Minibinder design against a Chamaesiphon thioredoxin

The target is a thioredoxin family protein from an unclassified Chamaesiphon.

Target sequence: MAEFIADETEFNARLAEANILVVYCTAPWCGPCKLVTPSIDRLSAEYGDRAQIFKLDIEVNRPFAKQLGLRNIPVVLYFKAGEKVQTILGVKEYEEYNLALTNLLE

Starting binder sequence: DKYEKEFKKRVKKLKKLFKEKNLILYKAKLIKSEDGDYLIELDIYDKNTKELRSTIFNLSKKHFEEYVEELENQ

In silico complex, binder last:
Amino acid sequence: MAEFIADETEFNARLAEANILVVYCTAPWCGPCKLVTPSIDRLSAEYGDRAQIFKLDIEVNRPFAKQLGLRNIPVVLYFKAGEKVQTILGVKEYEEYNLALTNLLE
Amino acid sequence: DKYEKEFKKRVKKLKKLFKEKNLILYKAKLIKSEDGDYLIELDIYDKNTKELRSTIFNLSKKHFEEYVEELENQ
């Protein structure tokens, strides 16, 4: 199961240390997120030794979420070497999240 | 009460605007936050992109008008 990033400080630390970082932005009030969470947990189980994969609760991180421009969720952010390289907005199938990650691992 | 009445007005306006933008409002909820603020939470299906997503914002006139402006600029 993918762990939660607590706040902006931890996010920045993870961004600086990870070659590949995946951040799934969600909130308790998000009904559609219930469809995505299992896919992200599967991704974490499959690739956790080759990428850092985390959840971010935007409800407890509202100023930071606003700073990142996170208006709508679910959204999955992909970073390579500290640079955001892909954003997947809305509910998608596992295959889309998986393909985005495997493209970065190549 | 006052907040429920305002919520219903805003939902009615949003349904109209969403129709113009090919968005479907699946669900709207009025939520009282721990801070005492009233929030409007929306579950949205975008017919253009085939995406299901959610957003939340303060019920206030200011925040509602900001959201409407963002939609109109899409």

All structures here are predictions, and every outcome is calculated from the modelled interface rather than measured.

1. E51->M + R53->L. In the starting binder, which is the first template, both residues lie on strand 3 against target L89. E51 forms a salt bridge with target K92, and R53 hydrogen-bonds to target N72. The variant badly underperforms in silico. No reliable pose emerges; losing polar links may contribute, but the two replacements cannot be separated.

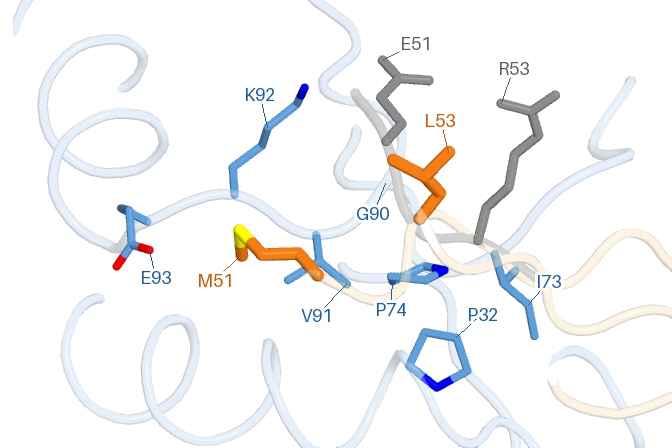
E51->M + R53->L near target P32, V91 and K92, with old side chains gray, new ones orange and target residues blue. These views use one predicted model apiece and draw its polar contacts as dashes; the text follows the consensus of the predictions, so the two can differ.

2. E51->R + I56->L. Binder E51 pairs with target K92, while I56, further along strand 3, rests on target W29. The calculation strongly disfavors this variant and cannot place it confidently. Arginine may repel K92, and leucine may fit the strand less well.

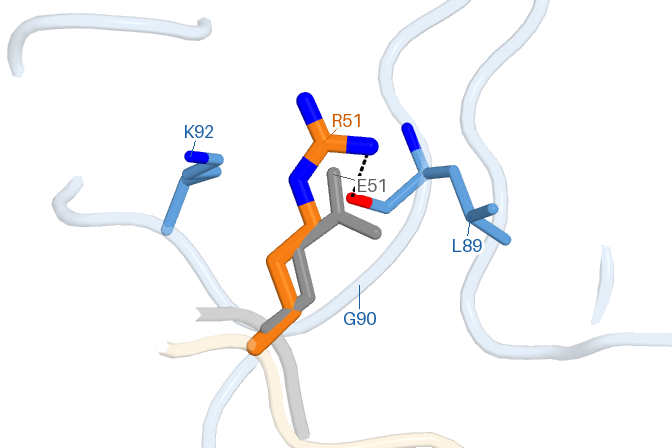
E51->R beside target L89, G90 and K92.

3. E41->M + E51->M. Binder E41, on strand 2, lies against target W29, and E51 meets target L89 and K92. The modelled interaction gets stronger, and this becomes the template. M41 stays on W29, and M51 touches target L89 and G90. Binder I31 gains contact with W29, while binder S33 and D37 engage target R62. Methionine probably suits these nonpolar surfaces better than a carboxylate does, though neither replacement is isolated.

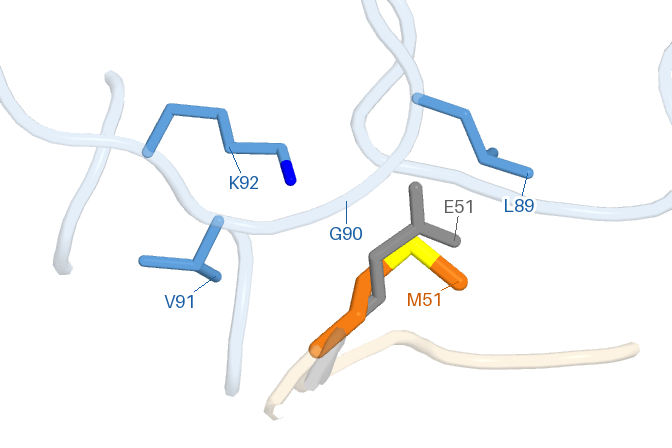
E51->M beside target L89, G90 and K92.

4. E34->L + F57->S. Binder loop residue E34 grazes target E59, and F57 on strand 3 has no consistent target contact. This pair underperforms the template by a wide margin in silico. Its placement is uncertain, which the old contacts do not explain; F57 may support the binder's own fold.

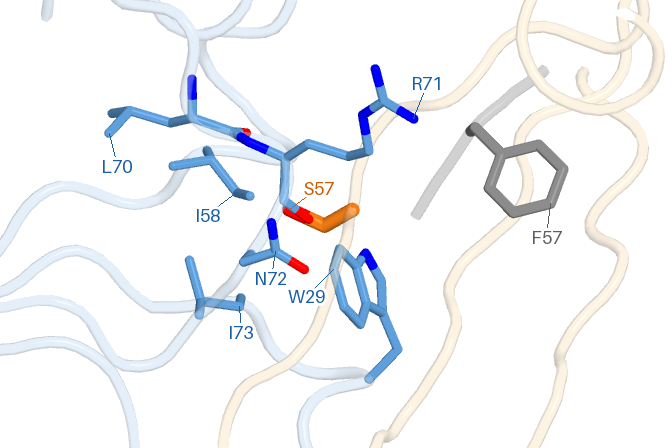
F57->S, overlaid on the template's pose, near target W29, R71 and I73.

5. I31->M + F57->E. On binder strand 1, I31 leans on target W29, whereas F57 has no regular partner on the target. The variant is heavily disfavored by the calculation. Again no dependable pose appears, consistent with a structural need for a hydrophobic residue at 57, although M31 could contribute.

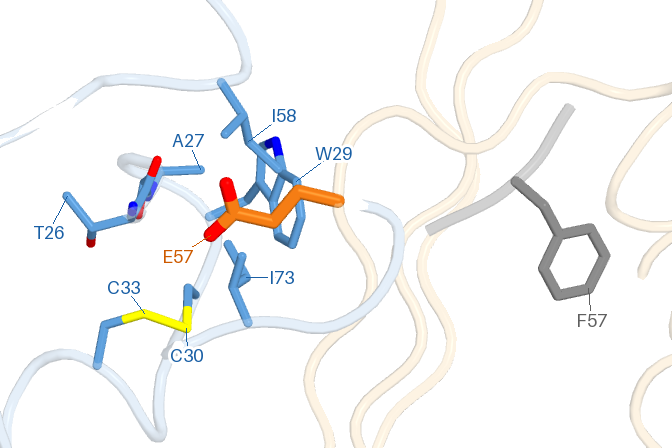
F57->E, overlaid on the template's pose, near target W29, I58 and I73.

6. L52->F + I56->L. On binder strand 3, L52 touches target P32 and V91, and I56 touches target W29 and R71. Their backbones hydrogen-bond to V91 and R71, respectively. The modelled interaction gets much weaker. F52 retains the old contacts, while L56 keeps its backbone bond but loses the packing against R71. Isoleucine's strand-friendly beta branch may matter here.

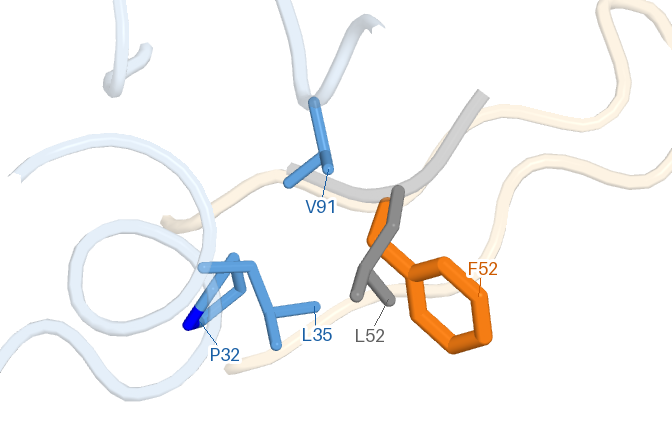
L52->F among target P32, L35 and V91.

7. I31->L + L52->F. Binder I31 contacts target W29, and L52 covers target P32 and V91. The calculation disfavors the combination. Both positions keep their partners, but binder R53 loses its hydrogen bond to target N72, a possible cost that cannot be assigned to either replacement.

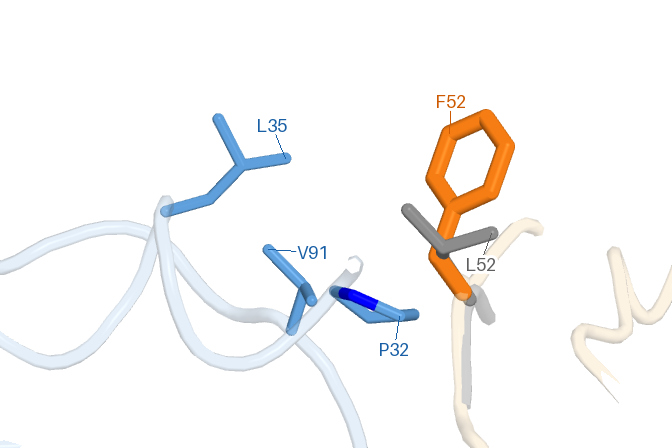
L52->F beside target P32, L35 and V91.

8. L52->M + R53->H. Binder L52 sits on target P32 and V91, next to the hydrogen bond from R53 to target N72. In silico, the variant underperforms severely. M52 additionally reaches target L35, but H53 touches N72 without bonding, and binder I56 loses its backbone bond to target R71. The strand is probably less well anchored.

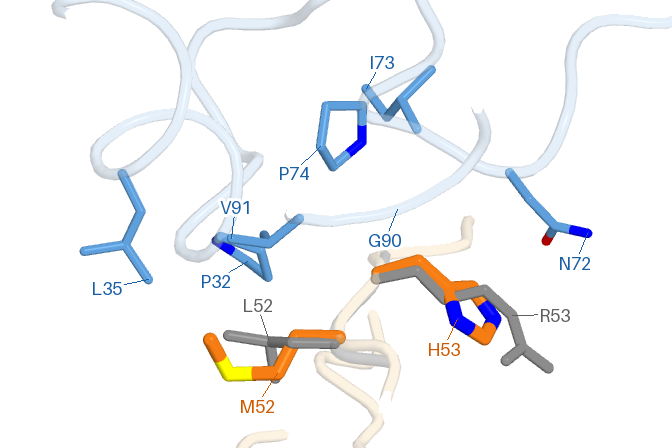
L52->M + R53->H near target P32, L35, N72 and V91.

9. I56->D. Binder I56 lies against target W29 and R71 and pairs with the R71 backbone. A much weaker modelled interaction results. D56 still touches W29 and forms a salt bridge with target R62, but the backbone bond disappears, as do the bridges from binder D35 and D37 to R62. The new charge seems to compete with an existing network.

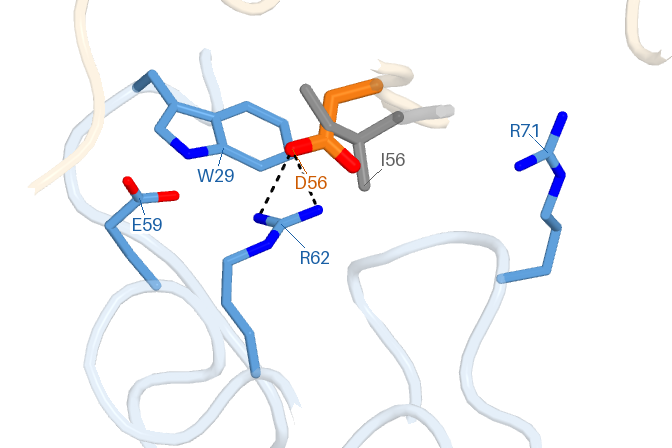
I56->D among target W29, R62 and R71.

10. L52->Q. Binder L52 rests on the nonpolar target residues P32 and V91. This replacement is disfavored by the calculation. Glutamine preserves those contacts and the backbone bond, but binder R53 stops bonding to target N72. A polar amide is likely a poorer match for this patch.

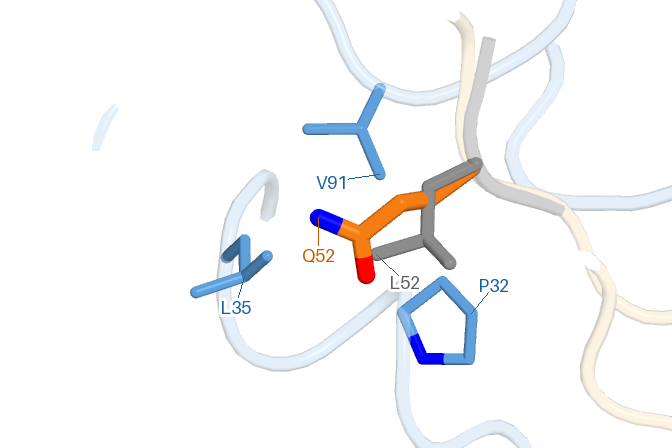
L52->Q beside target P32, L35 and V91.

11. I31->T + E70->Q. Binder I31 meets target W29, and E70 on helix 2 forms a salt bridge with target R71. The modelled interaction weakens. T31 remains on W29, Q70 loses steady contact, and binder D35 and D37 release target R62. The lost salt bridges probably outweigh new contacts around target W29, C30 and G31.

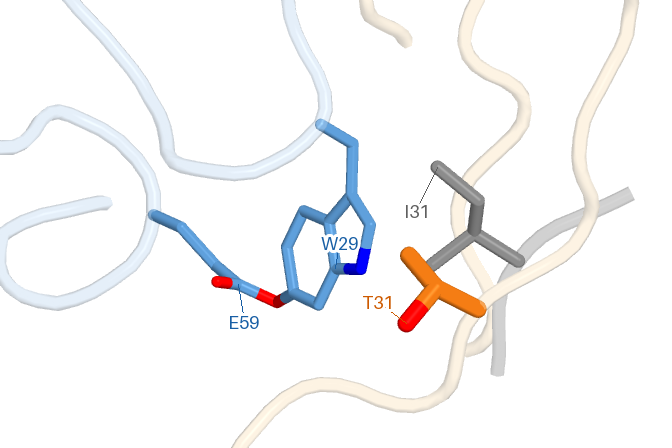
I31->T near target W29 and E59.

12. M51->I. Binder M51 lies over target L89 and G90. The variant outperforms the template in silico and takes its place. I51 only brushes target L89, G90 and K92, so contacts do not explain the gain. Isoleucine's preference for strands may help hold the binder in shape.

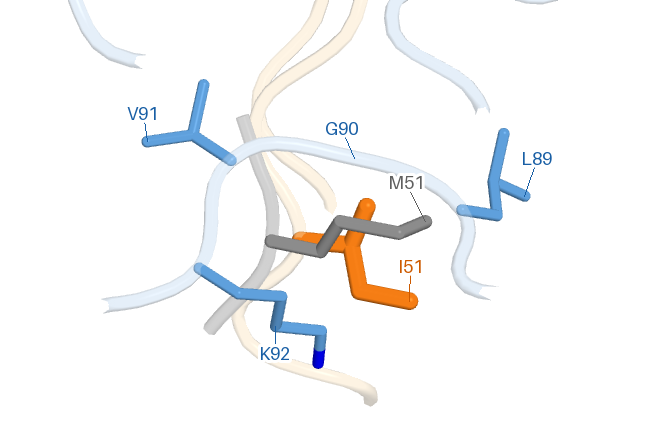
M51->I beside target L89, G90 and K92.

13. L52->D + R53->A. Binder L52 covers target P32 and V91, while R53 bonds to target N72 and touches target L89. The calculation sharply disfavors the pair. D52 keeps its contacts, but A53 only skims the surface, the binder shifts, and its I56 loses the backbone bond to target R71. Charge on a nonpolar patch and the missing arginine could both contribute.

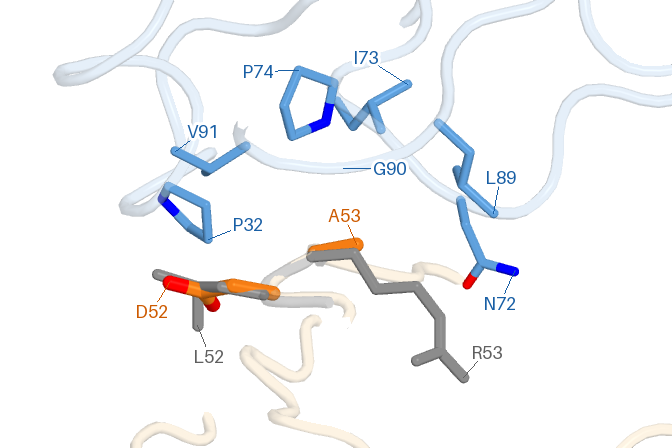
L52->D + R53->A near target P32, N72, L89 and V91.

14. I31->A + S54->L. Binder I31 touches target W29; S54, on strand 3, meets target W29 and C30 and pairs with the backbone of target I73. The modelled interaction becomes far weaker. A31 no longer reaches W29, while L54 adds packing on target P32 and I73. Leucine may crowd this site, or the loss of cover on W29 may dominate.

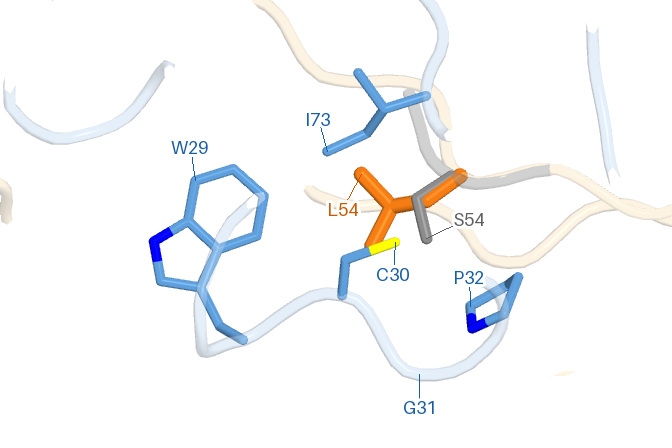
S54->L among target W29, C30, P32 and I73.

15. D35->Q + H63->L. Binder loop residue D35 forms a salt bridge with target R62, and H63 on helix 2 just reaches target K66. This variant underperforms in silico. Q35 hydrogen-bonds to R62, and L63 makes no lasting contact. A neutral amide may be an incomplete substitute for the charge.

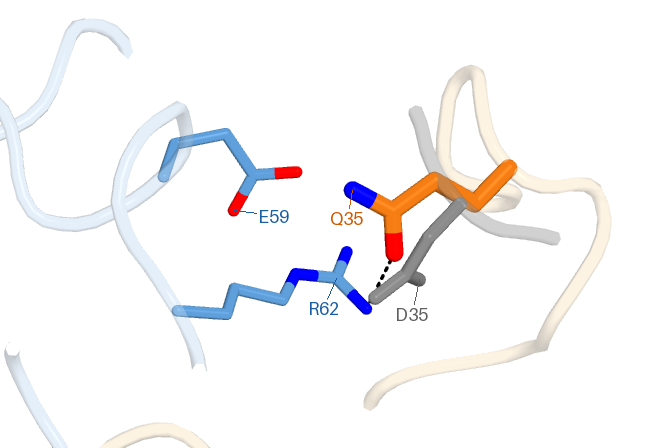
D35->Q near target E59 and R62.

16. D35->L + D37->Q. Binder D35 and nearby D37, on strand 2, both form salt bridges with target R62. The calculation favors the template over this variant. L35 loses contact, Q37 scarcely meets R62, and binder T55 and I56 lose hydrogen bonds to target N72 and R71. This again suggests that R62 prefers acidic partners at these positions.

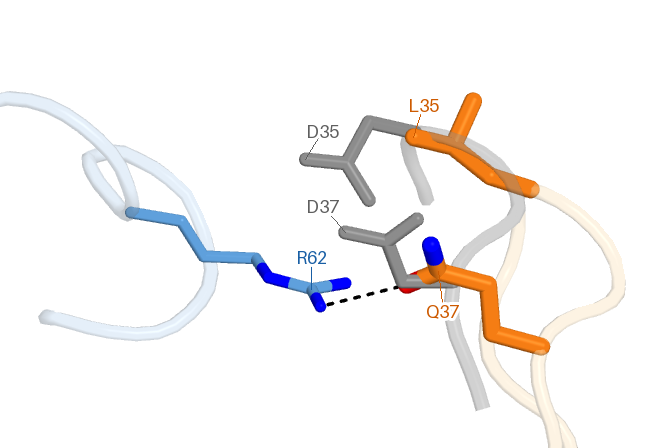
D35->L + D37->Q beside target R62.

17. S33->E + R53->L. Binder S33, on strand 1, contacts target R62, and R53 engages target N72 and L89. The variant underperforms drastically in silico, with no trustworthy pose. Every variant lacking R53 fares very poorly, which points to the arginine, although it is never replaced alone.

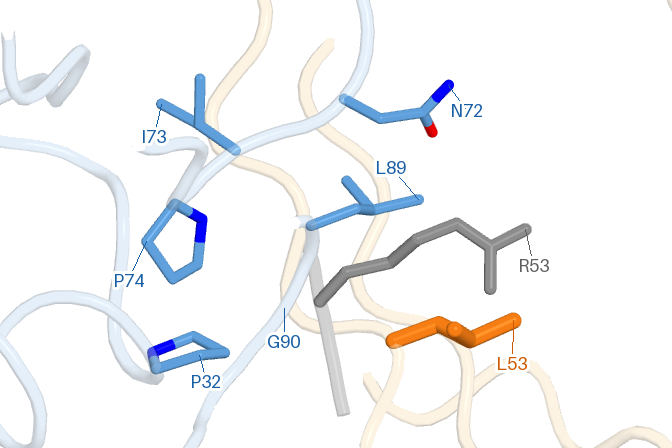
R53->L, overlaid on the template's pose, near target N72, P74 and L89.

18. S33->Y + L52->F. Binder S33 lies against target R62, and L52 against target P32 and V91. The modelled interaction strengthens, making this the template. Y33 spans target E59 and R62 and hydrogen-bonds to E59, while F52 extends to target L35. Since F52 also appears in disfavored variants 6 and 7, tyrosine is a plausible source of the gain, but neither replacement is tested alone.

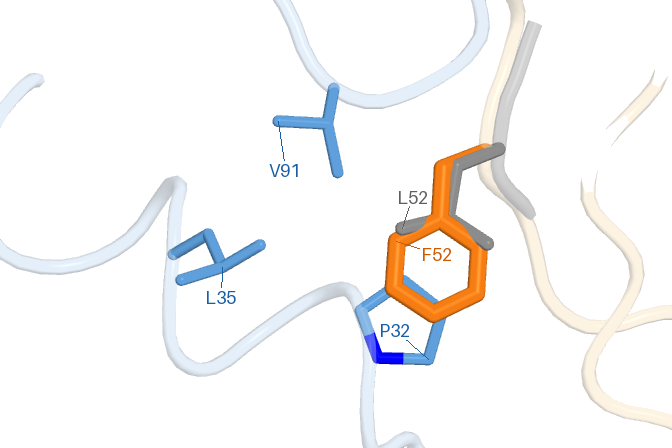
L52->F with target P32, L35 and V91.

19. Y33->Q + E70->D. Binder Y33 contacts target E59 and R62, and E70 pairs with target R71. The variant is disfavored by the calculation. D70 keeps its salt bridge. Q33 leaves E59 and hydrogen-bonds to R62, which loses its bridges to binder D35 and D37. Disruption around R62 is the likelier cause.

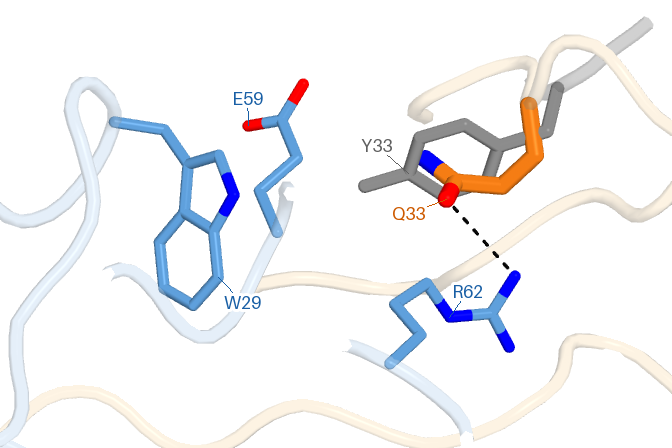
Y33->Q near target W29, E59 and R62.

The best design is variant 18, which carries S33->Y + E41->M + E51->I + L52->F relative to the start. It far outperforms the starting binder in silico, and its interface is predicted with confidence.

Final binder sequence: DKYEKEFKKRVKKLKKLFKEKNLILYKAKLIKYEDGDYLIMLDIYDKNTKIFRSTIFNLSKKHFEEYVEELENQ

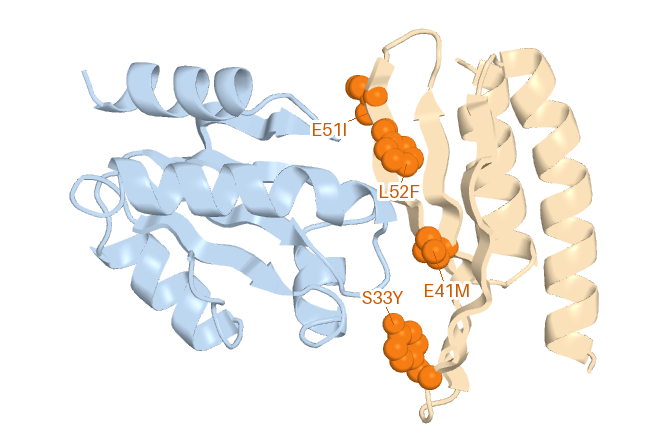
The final complex, with the target pale blue, the binder pale orange and side chains that differ from the start shown as orange spheres.

The predictions favor a binder strand whose backbone pairs with target V91, I73 and R71 through positions 52, 54 and 56. Along it, the preferred side chains are isoleucine at 51, leucine or phenylalanine at 52 over target P32 and V91, and arginine at 53, which joins binder T55 in bonding to target N72. A small serine at 54 and isoleucine at 56 complete the strand.

Around that strand, the calculation favors hydrophobic binder I31 and M41 on target W29, tyrosine at 33 across target E59 and R62, acids at 35 and 37 for R62, and an acid at 70 for target R71. It disfavors a polar residue at 52 and aspartate at 56. On the less direct evidence of paired replacements, it also argues against removing binder R53 or F57, shrinking 31, enlarging 54 or neutralizing those acids.